The starting design was a 63-residue helical minibinder that sat with its second and third helices against the Stage 0 sporulation protein A homolog from Bacillota, or possibly one domain of it. The structures, contacts and outcomes described here all came from structure prediction, and none was measured.

Target sequence: MYKILLIEDDKKISMQIREFLEKMDYKVAIANSFEDAIAKINESFDLALLDINLPDKEGTGLLRILKDNKIRVIITTVKNDENFIVKSLDNGADDYLTKPFNLSVLRARIDATLRTFPINSGNKIKYKNFILDIDNGTIYYKGKSVDLAALEFEVLSLFIKNPNRIFTRNQLLTMFWEDRNQFVNDNTLTATIKRIRDKTSISIITTIRGIGYRIE

Starting design: GAAEIRRANIVAIEEYRELARRTPGGSRSPEAKRTFAAVLRRAIKADDDDLIARLVRVRKRYQ

The predicted pose of the binder on its target:
């Protein structure tokens, strides 16, 4: 049974969400403030739902602490500013939802975020139509090996290992181009994603416009 | 000023750390919980994310 920390200052809204999620077999603890959230982080949680508008301090201050405690984070916010969303994801959030949202959509996002594992069988990781063979450095899509350049292999492997996690453009550029002492522009990442799609399927990697990419 | 407040909050964290270290039950003891809450409120008022993160790490070490 997954345990969720619901960080939401509106007591009526937080009670509604808890009642819904408890019917879906989640265990839910409510924090109505930043201080209350900090007091409860010491308990074991799998995921936090974080409203950044808290009465005592902006909730973004919790992101690093939640990440340090290995708690997955979905931001709930009225702010639909791409720069803010990108900054939150860069600081440790796994996904976001803009208010108002439907409770069934919220549940679907929680399920997706918590369903972290591709099936791991020895040296192979399976996710949907993908098999990542770590020892051989090979990816199979629908049972056939995919002829990937080294960089395409590394990028696709990251997504297969981390399904439903949004990676921002800056995260991907830092991981795969700056760490290799290669100098890049946005066109290089876009071209790499396009080549992966051409070799697999156009729908396997989702573009989150103005933000980044994920595998769903 | 702000520098004096930060120094006082650092001292408060170190006092909390020593309390948590020597008290049976550590950071879970009632005395440690009360002290943690008081220091946390001071760090929140100062809007000092580094002090808040440090306080949380100390609590975890002695739980």
């Amino acid at each position: 049974m997954y345990k969720i920390l619901l960080i939401e200052d509106d007591k009526k809204i937080s009670m509604q969400i808890r009642e819904f999620l408890e019917k879906m077999d989640y265990k839910v603890a409510i924090a109505n403030s930043f201080e209350d959230a900090i007091a409860k982080i010491n308990e074991s949680f799998d995921l936090a739902l974080l409203d950044i508008n808290l009465p005592d301090k902006e909730g973004t201050g919790l992101l690093r602490i939640l990440k340090d405690n290995k708690i997955r984070v979905i931001i709930t916010t009225v702010k639909n500013d791409e720069n803010f969303i990108v900054k939150s994801l860069d600081n440790g959030a796994d996904d976001y939802l803009t208010k108002p949202f439907n409770l069934s959509v919220l549940r679907a996002r929680i399920d997706a975020t918590l369903r972290t594992f591709p099936i791991n069988s020895g040296n192979k990781i399976k996710y949907k139509n993908f098999i990542l063979d770590i020892d051989n450095g090979t990816i199979y899509y629908k049972g056939k090996s995919v002829d990937l350049a080294a960089l395409e292999f590394e990028v696709l492997s990251l997504f297969i290992k981390n399904p439903n996690r949004i990676f921002t453009r800056n995260q991907l550029l830092t991981m795969f181009w700056e760490d290799r002492n290669q100098f890049v522009n946005d066109n290089t990442l876009t071209a790499t994603i396009k080549r992966i799609r051409d070799k697999t399927s156009i729908s396997i990697i989702t573009t989150i416009r103005g933000i980044g990419y994920r595998i769903e | 000023g702000a520098a004096e407040i930060r120094r006082a909050n650092i001292v408060a964290i170190e006092e909390y750390r020593e309390l948590a270290r020597r008290t049976p039950g550590g950071s879970r003891s009632p005395e440690a919980k009360r002290t943690f809450a008081a220091v946390l409120r001071r760090a929140i008022k100062a809007d000092d994310d580094d002090l808040i993160a440090r306080l949380v790490r100390v609590r975890k070490r002695y739980q």

From helix 2, the binder's F36 and L40 lay against target I38, L40 also met target E35, and I44 nestled among the target's F34, E35, D56 and K57. From helix 3, I52 touched target F34 and K57, while V56 covered target I38 and I65. Salt bridges bordered this nonpolar core, joining binder R41 to target E35, binder D47 and D49 to target K57, and binder D50 to target R64. Near the binder's C-terminus, R59 hydrogen-bonded to the backbone of target I38, and Q63 to target N42. Each trial changed the incumbent, the best design up to that point.

Trial 1 changed L to D at position 40 and R to K at position 59, and scored far below the incumbent. The variant could not be placed reliably on the target. Aspartate would have put a negative charge beside the target's acidic E35 and nonpolar I38, a plausible cause, although losing the arginine may also have mattered.

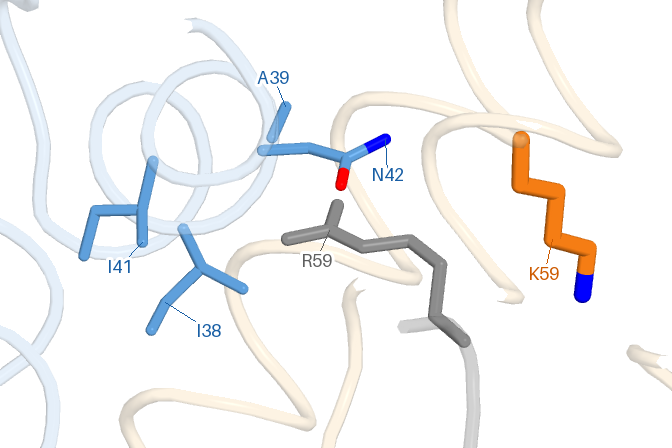
R to K at position 59, overlaid on the earlier pose, with the old side chain gray, the new one orange, and target I38, A39, I41 and N42 blue. Throughout, dashed lines are the polar contacts of just the one model drawn; a bond that most other predictions lack is treated as absent in the text.

In trial 2, D to T at position 49 and K to M at position 60 sent the score far below the incumbent's. No trustworthy pose emerged. Neutral threonine could not replace the salt bridge to target K57, which seemed the likelier loss, since binder K60 had only grazed target N69.

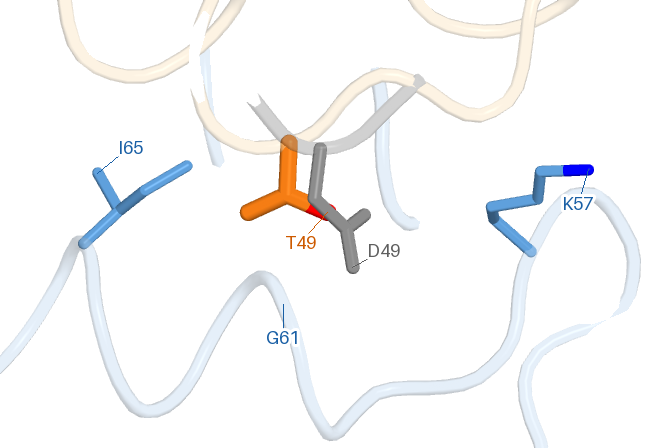
D to T at position 49, with target K57, G61 and I65.

Trial 3 paired D to A at position 47 with A to I at position 53 and scored far below the incumbent. The isoleucine reached target R64 and I65, and gains elsewhere included a salt bridge from binder R57 to target D68. However, the binder's loop lost its bridge to target K57, its I44 left target E35 and D56, and its Q63 lost the hydrogen bond to target N42. The added contacts apparently did not make up for these.

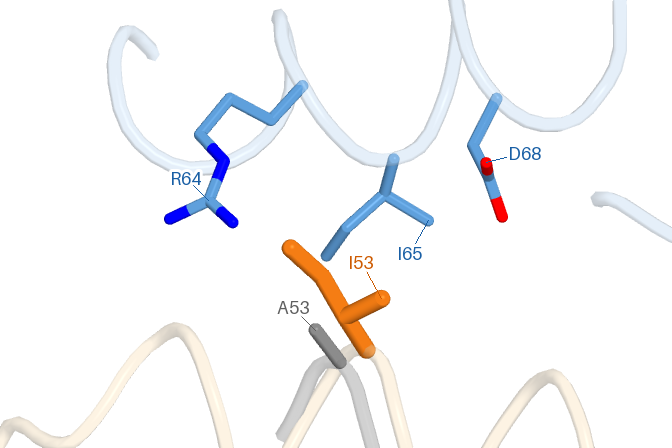
A to I at position 53, with target R64, I65 and D68.

With L to Y at position 40 and I to E at position 44, trial 4 fell far below the incumbent. Its placement was uncertain. Tyrosine may have crowded target I38, and glutamate would have brought charge against target F34, near the acidic E35 and D56.

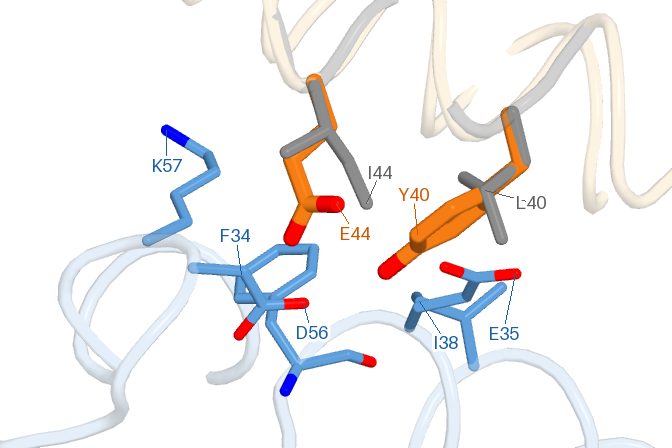
I to E at position 44 and L to Y at position 40, overlaid on the earlier pose, with target F34, E35, I38, D56 and K57.

Trial 5, R to T at position 59 and K to R at position 60, scored below the incumbent. The new arginine hydrogen-bonded to target N69, but the short threonine gave up the bond to the backbone of target I38 and only brushed target N42. Binder Q63 lost its hydrogen bond too, and these losses may have outweighed some new packing elsewhere.

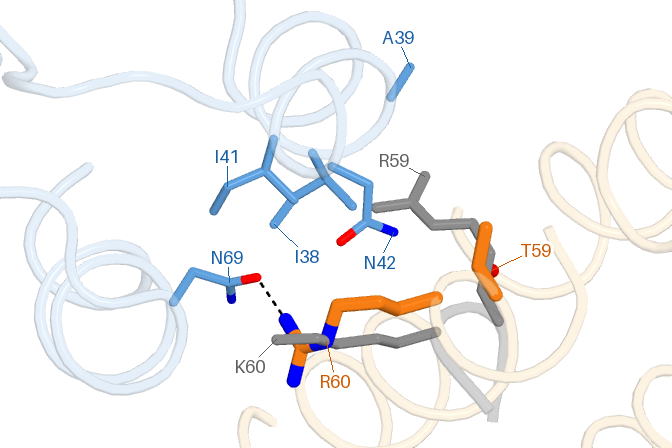
R to T at position 59 and K to R at position 60, with target I38, A39, I41, N42 and N69.

Changing R to K at position 41 and R to M at position 59 left trial 6 below the incumbent. Lysine still touched target E35, but without the salt bridge, and methionine rested on target N42 with no side-chain donor for the backbone of I38. Binder K60 gained a hydrogen bond to target N69, which seemingly did not compensate.

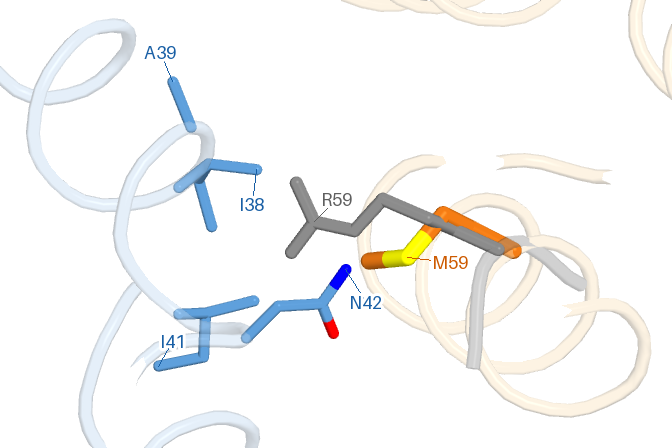
R to M at position 59, with target I38, A39, I41 and N42.

Trial 7 introduced L to M at position 40 and I to A at position 44, scoring far below the incumbent. The prediction gave no dependable arrangement. Both replacements were nonpolar, so shape was the likely issue: alanine may have been too short to reach target F34, and methionine is more flexible than leucine.

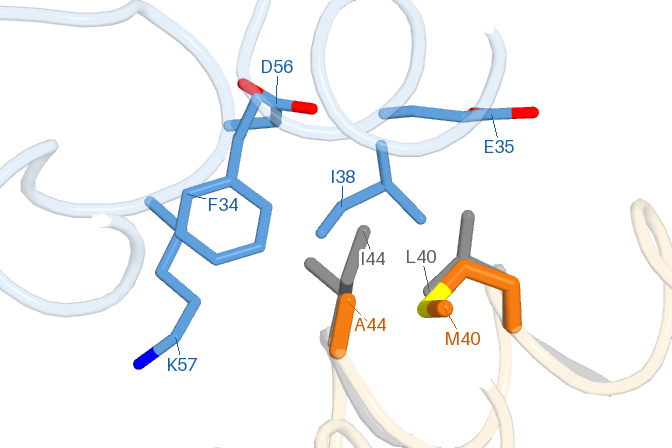
I to A at position 44 and L to M at position 40, overlaid on the earlier pose, with target F34, E35, I38, D56 and K57.

For trial 8, the changes were I to W at position 44 and K to N at position 60, and the score was far below the incumbent's. With the pose unresolved, there were no new contacts to read. Tryptophan may have been too bulky for the space between target F34 and K57, though it was not tested alone.

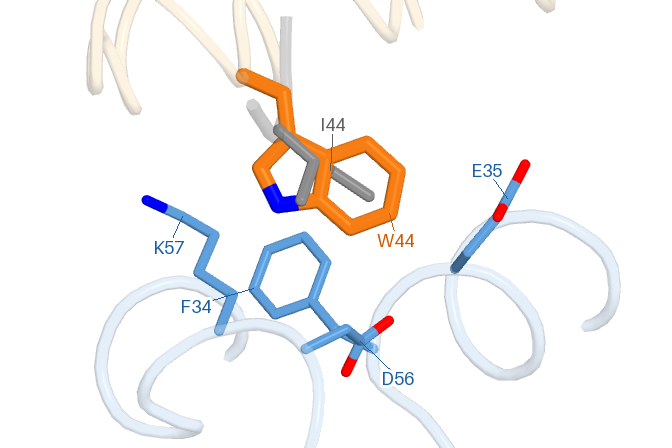
I to W at position 44, with target F34, E35, D56 and K57.

Trial 9 combined D to E at position 50 with R to K at position 59 and scored below the incumbent. Both changes preserved charge, yet the longer glutamate lost the bridge to target R64, and lysine bonded to the backbone of target A39 instead of I38. Reach and geometry appeared to matter alongside charge.

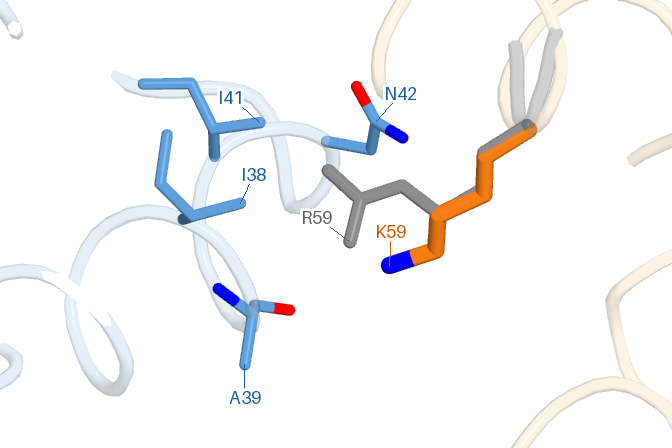
R to K at position 59, with target I38, A39, I41 and N42.

R to Y at position 41 and R to I at position 59 put trial 10 far below the incumbent. No convincing complex was predicted. Tyrosine could not form a salt bridge with target E35, nor could isoleucine's side chain bond to the target backbone, and either loss may have contributed.

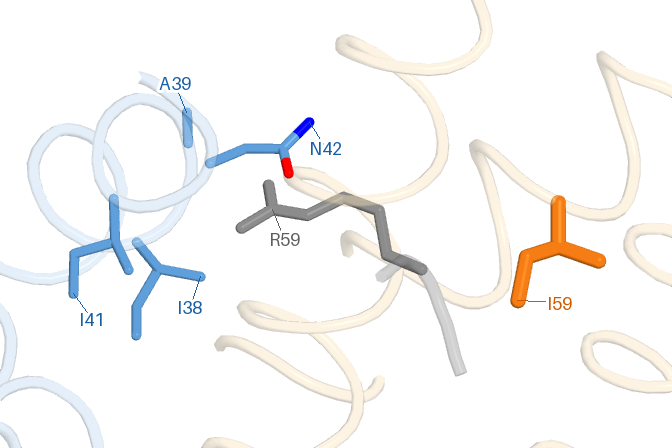
R to I at position 59, overlaid on the earlier pose, with target I38, A39, I41 and N42.

Trial 11 changed A to F at position 37 and A to L at position 53, and scored above the incumbent. Both alanines had scarcely reached the target. Phenylalanine now lay against target E35 and A39, and leucine against target R64 and I65. Binder R57 also bridged to target D68, and binder R59 settled against target I38. Filling these gaps probably enlarged the buried surface, though neither change could be credited alone. Isoleucine had made similar contacts in trial 3, so the contrast may have reflected side-chain shape, the added phenylalanine or keeping binder D47. This variant became the incumbent.

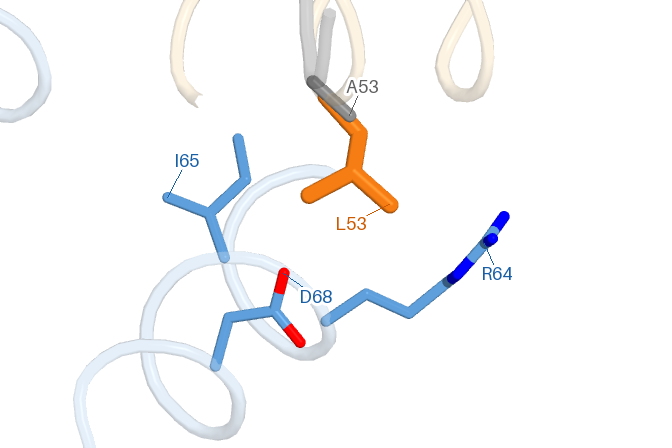
A to L at position 53, with target R64, I65 and D68.

In trial 12, A to L at position 43 and Q to N at position 63 brought the score above the new incumbent's. Binder position 43 made no lasting target contact before or after, and asparagine gave up glutamine's hydrogen bond to target N42, only skimming that residue. The contacts did not explain the gain. Both changes were carried forward.

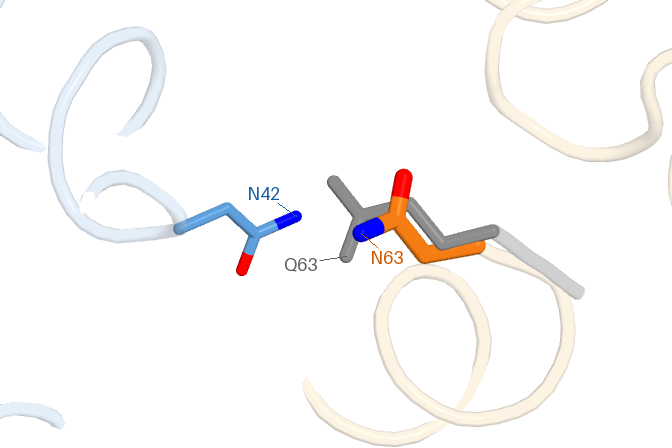
Q to N at position 63, with target N42.

Trial 13, L to K at position 40 and R to N at position 57, scored far below the incumbent. The binder's position on the target became uncertain. As in trial 1, a charge replaced the leucine covering target I38, probably a poor match, while neutral asparagine could not keep the salt bridge to target D68.

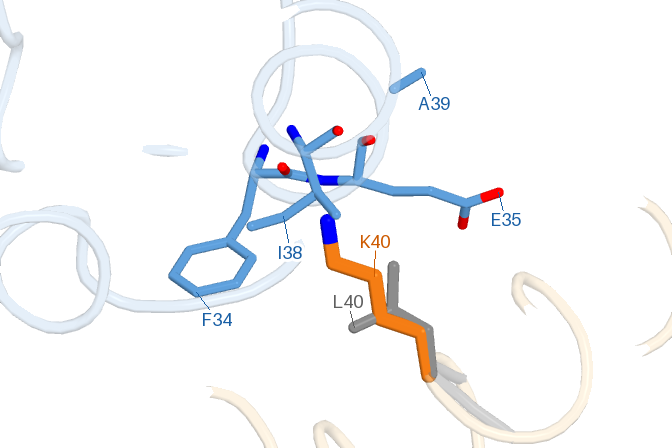
L to K at position 40, overlaid on the earlier pose, with target F34, E35, I38 and A39.

With F to M at position 37 and I to N at position 44, trial 14 landed far below the incumbent. Methionine kept contact with target A39 but not E35. Asparagine still touched target F34 and hydrogen-bonded to E35, but neither it nor binder I52 lay against target K57 any longer. The new polar contacts seemed a poor exchange for nonpolar packing.

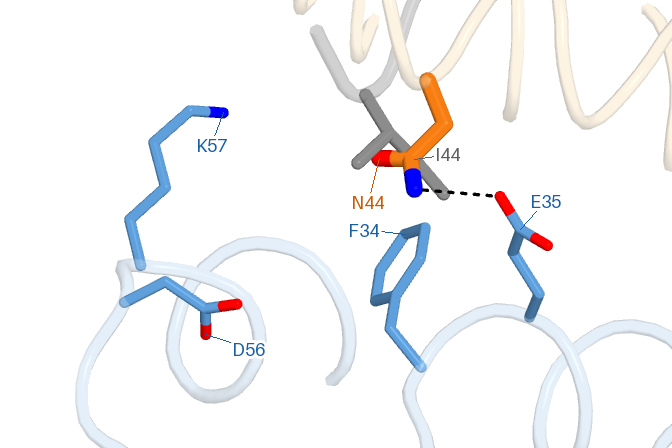
I to N at position 44, with target F34, E35, D56 and K57.

Trial 15 changed F to Q at position 36 and N to M at position 63, and its score dropped far below the incumbent's. It yielded no reliable pose. Since binder N63 had hardly met the target, removing the aromatic ring from beside target I38 was the more plausible cause.

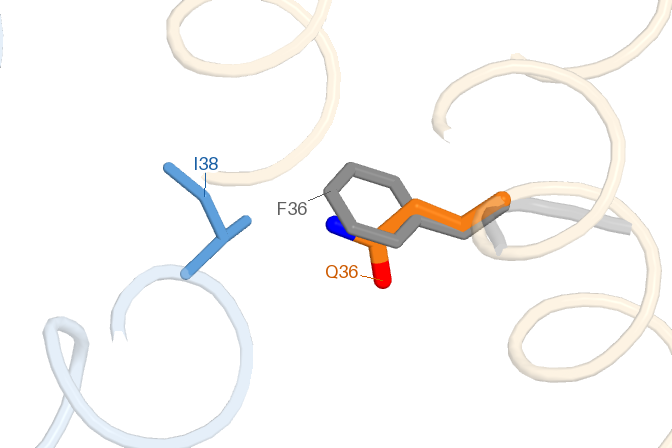
F to Q at position 36, overlaid on the earlier pose, with target I38.

The best design overall came from trial 12 and scored far above the start, with a confidently predicted interface. It carried A to F at position 37, A to L at positions 43 and 53, and Q to N at position 63.

Final design: GAAEIRRANIVAIEEYRELARRTPGGSRSPEAKRTFFAVLRRLIKADDDDLILRLVRVRKRYN

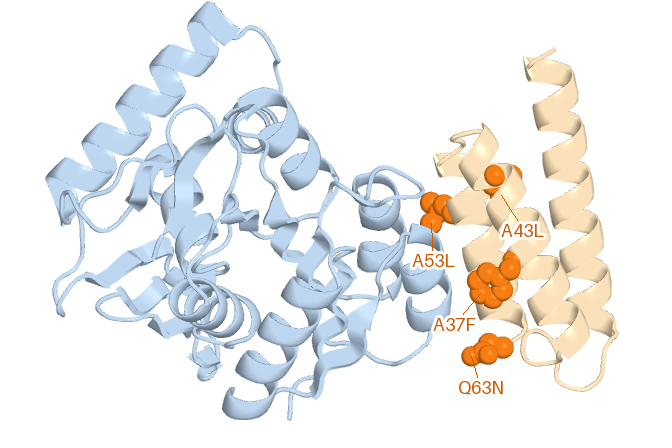
The whole final complex, with the target pale blue, the binder pale orange and the side chains that differ from the start as orange spheres.

Against this target, the predictions favored a nonpolar core of binder F36, L40, I44, I52 and V56 over the target's F34, I38 and I65, extended by large nonpolar side chains at binder positions 37 and 53. Around it, they favored aspartates at binder positions 47, 49 and 50 facing target K57 and R64, and arginines at positions 41, 57 and 59 for target E35, D68 and the I38 backbone, respectively. Because changes came in pairs, individual preferences remained inferences. With that caution, the predictions argued against charge at binder position 40, a polar residue at 36, a tiny, bulky or polar residue at 44, and swaps that gave up the salt bridges or the arginine at 59, even when charge was preserved.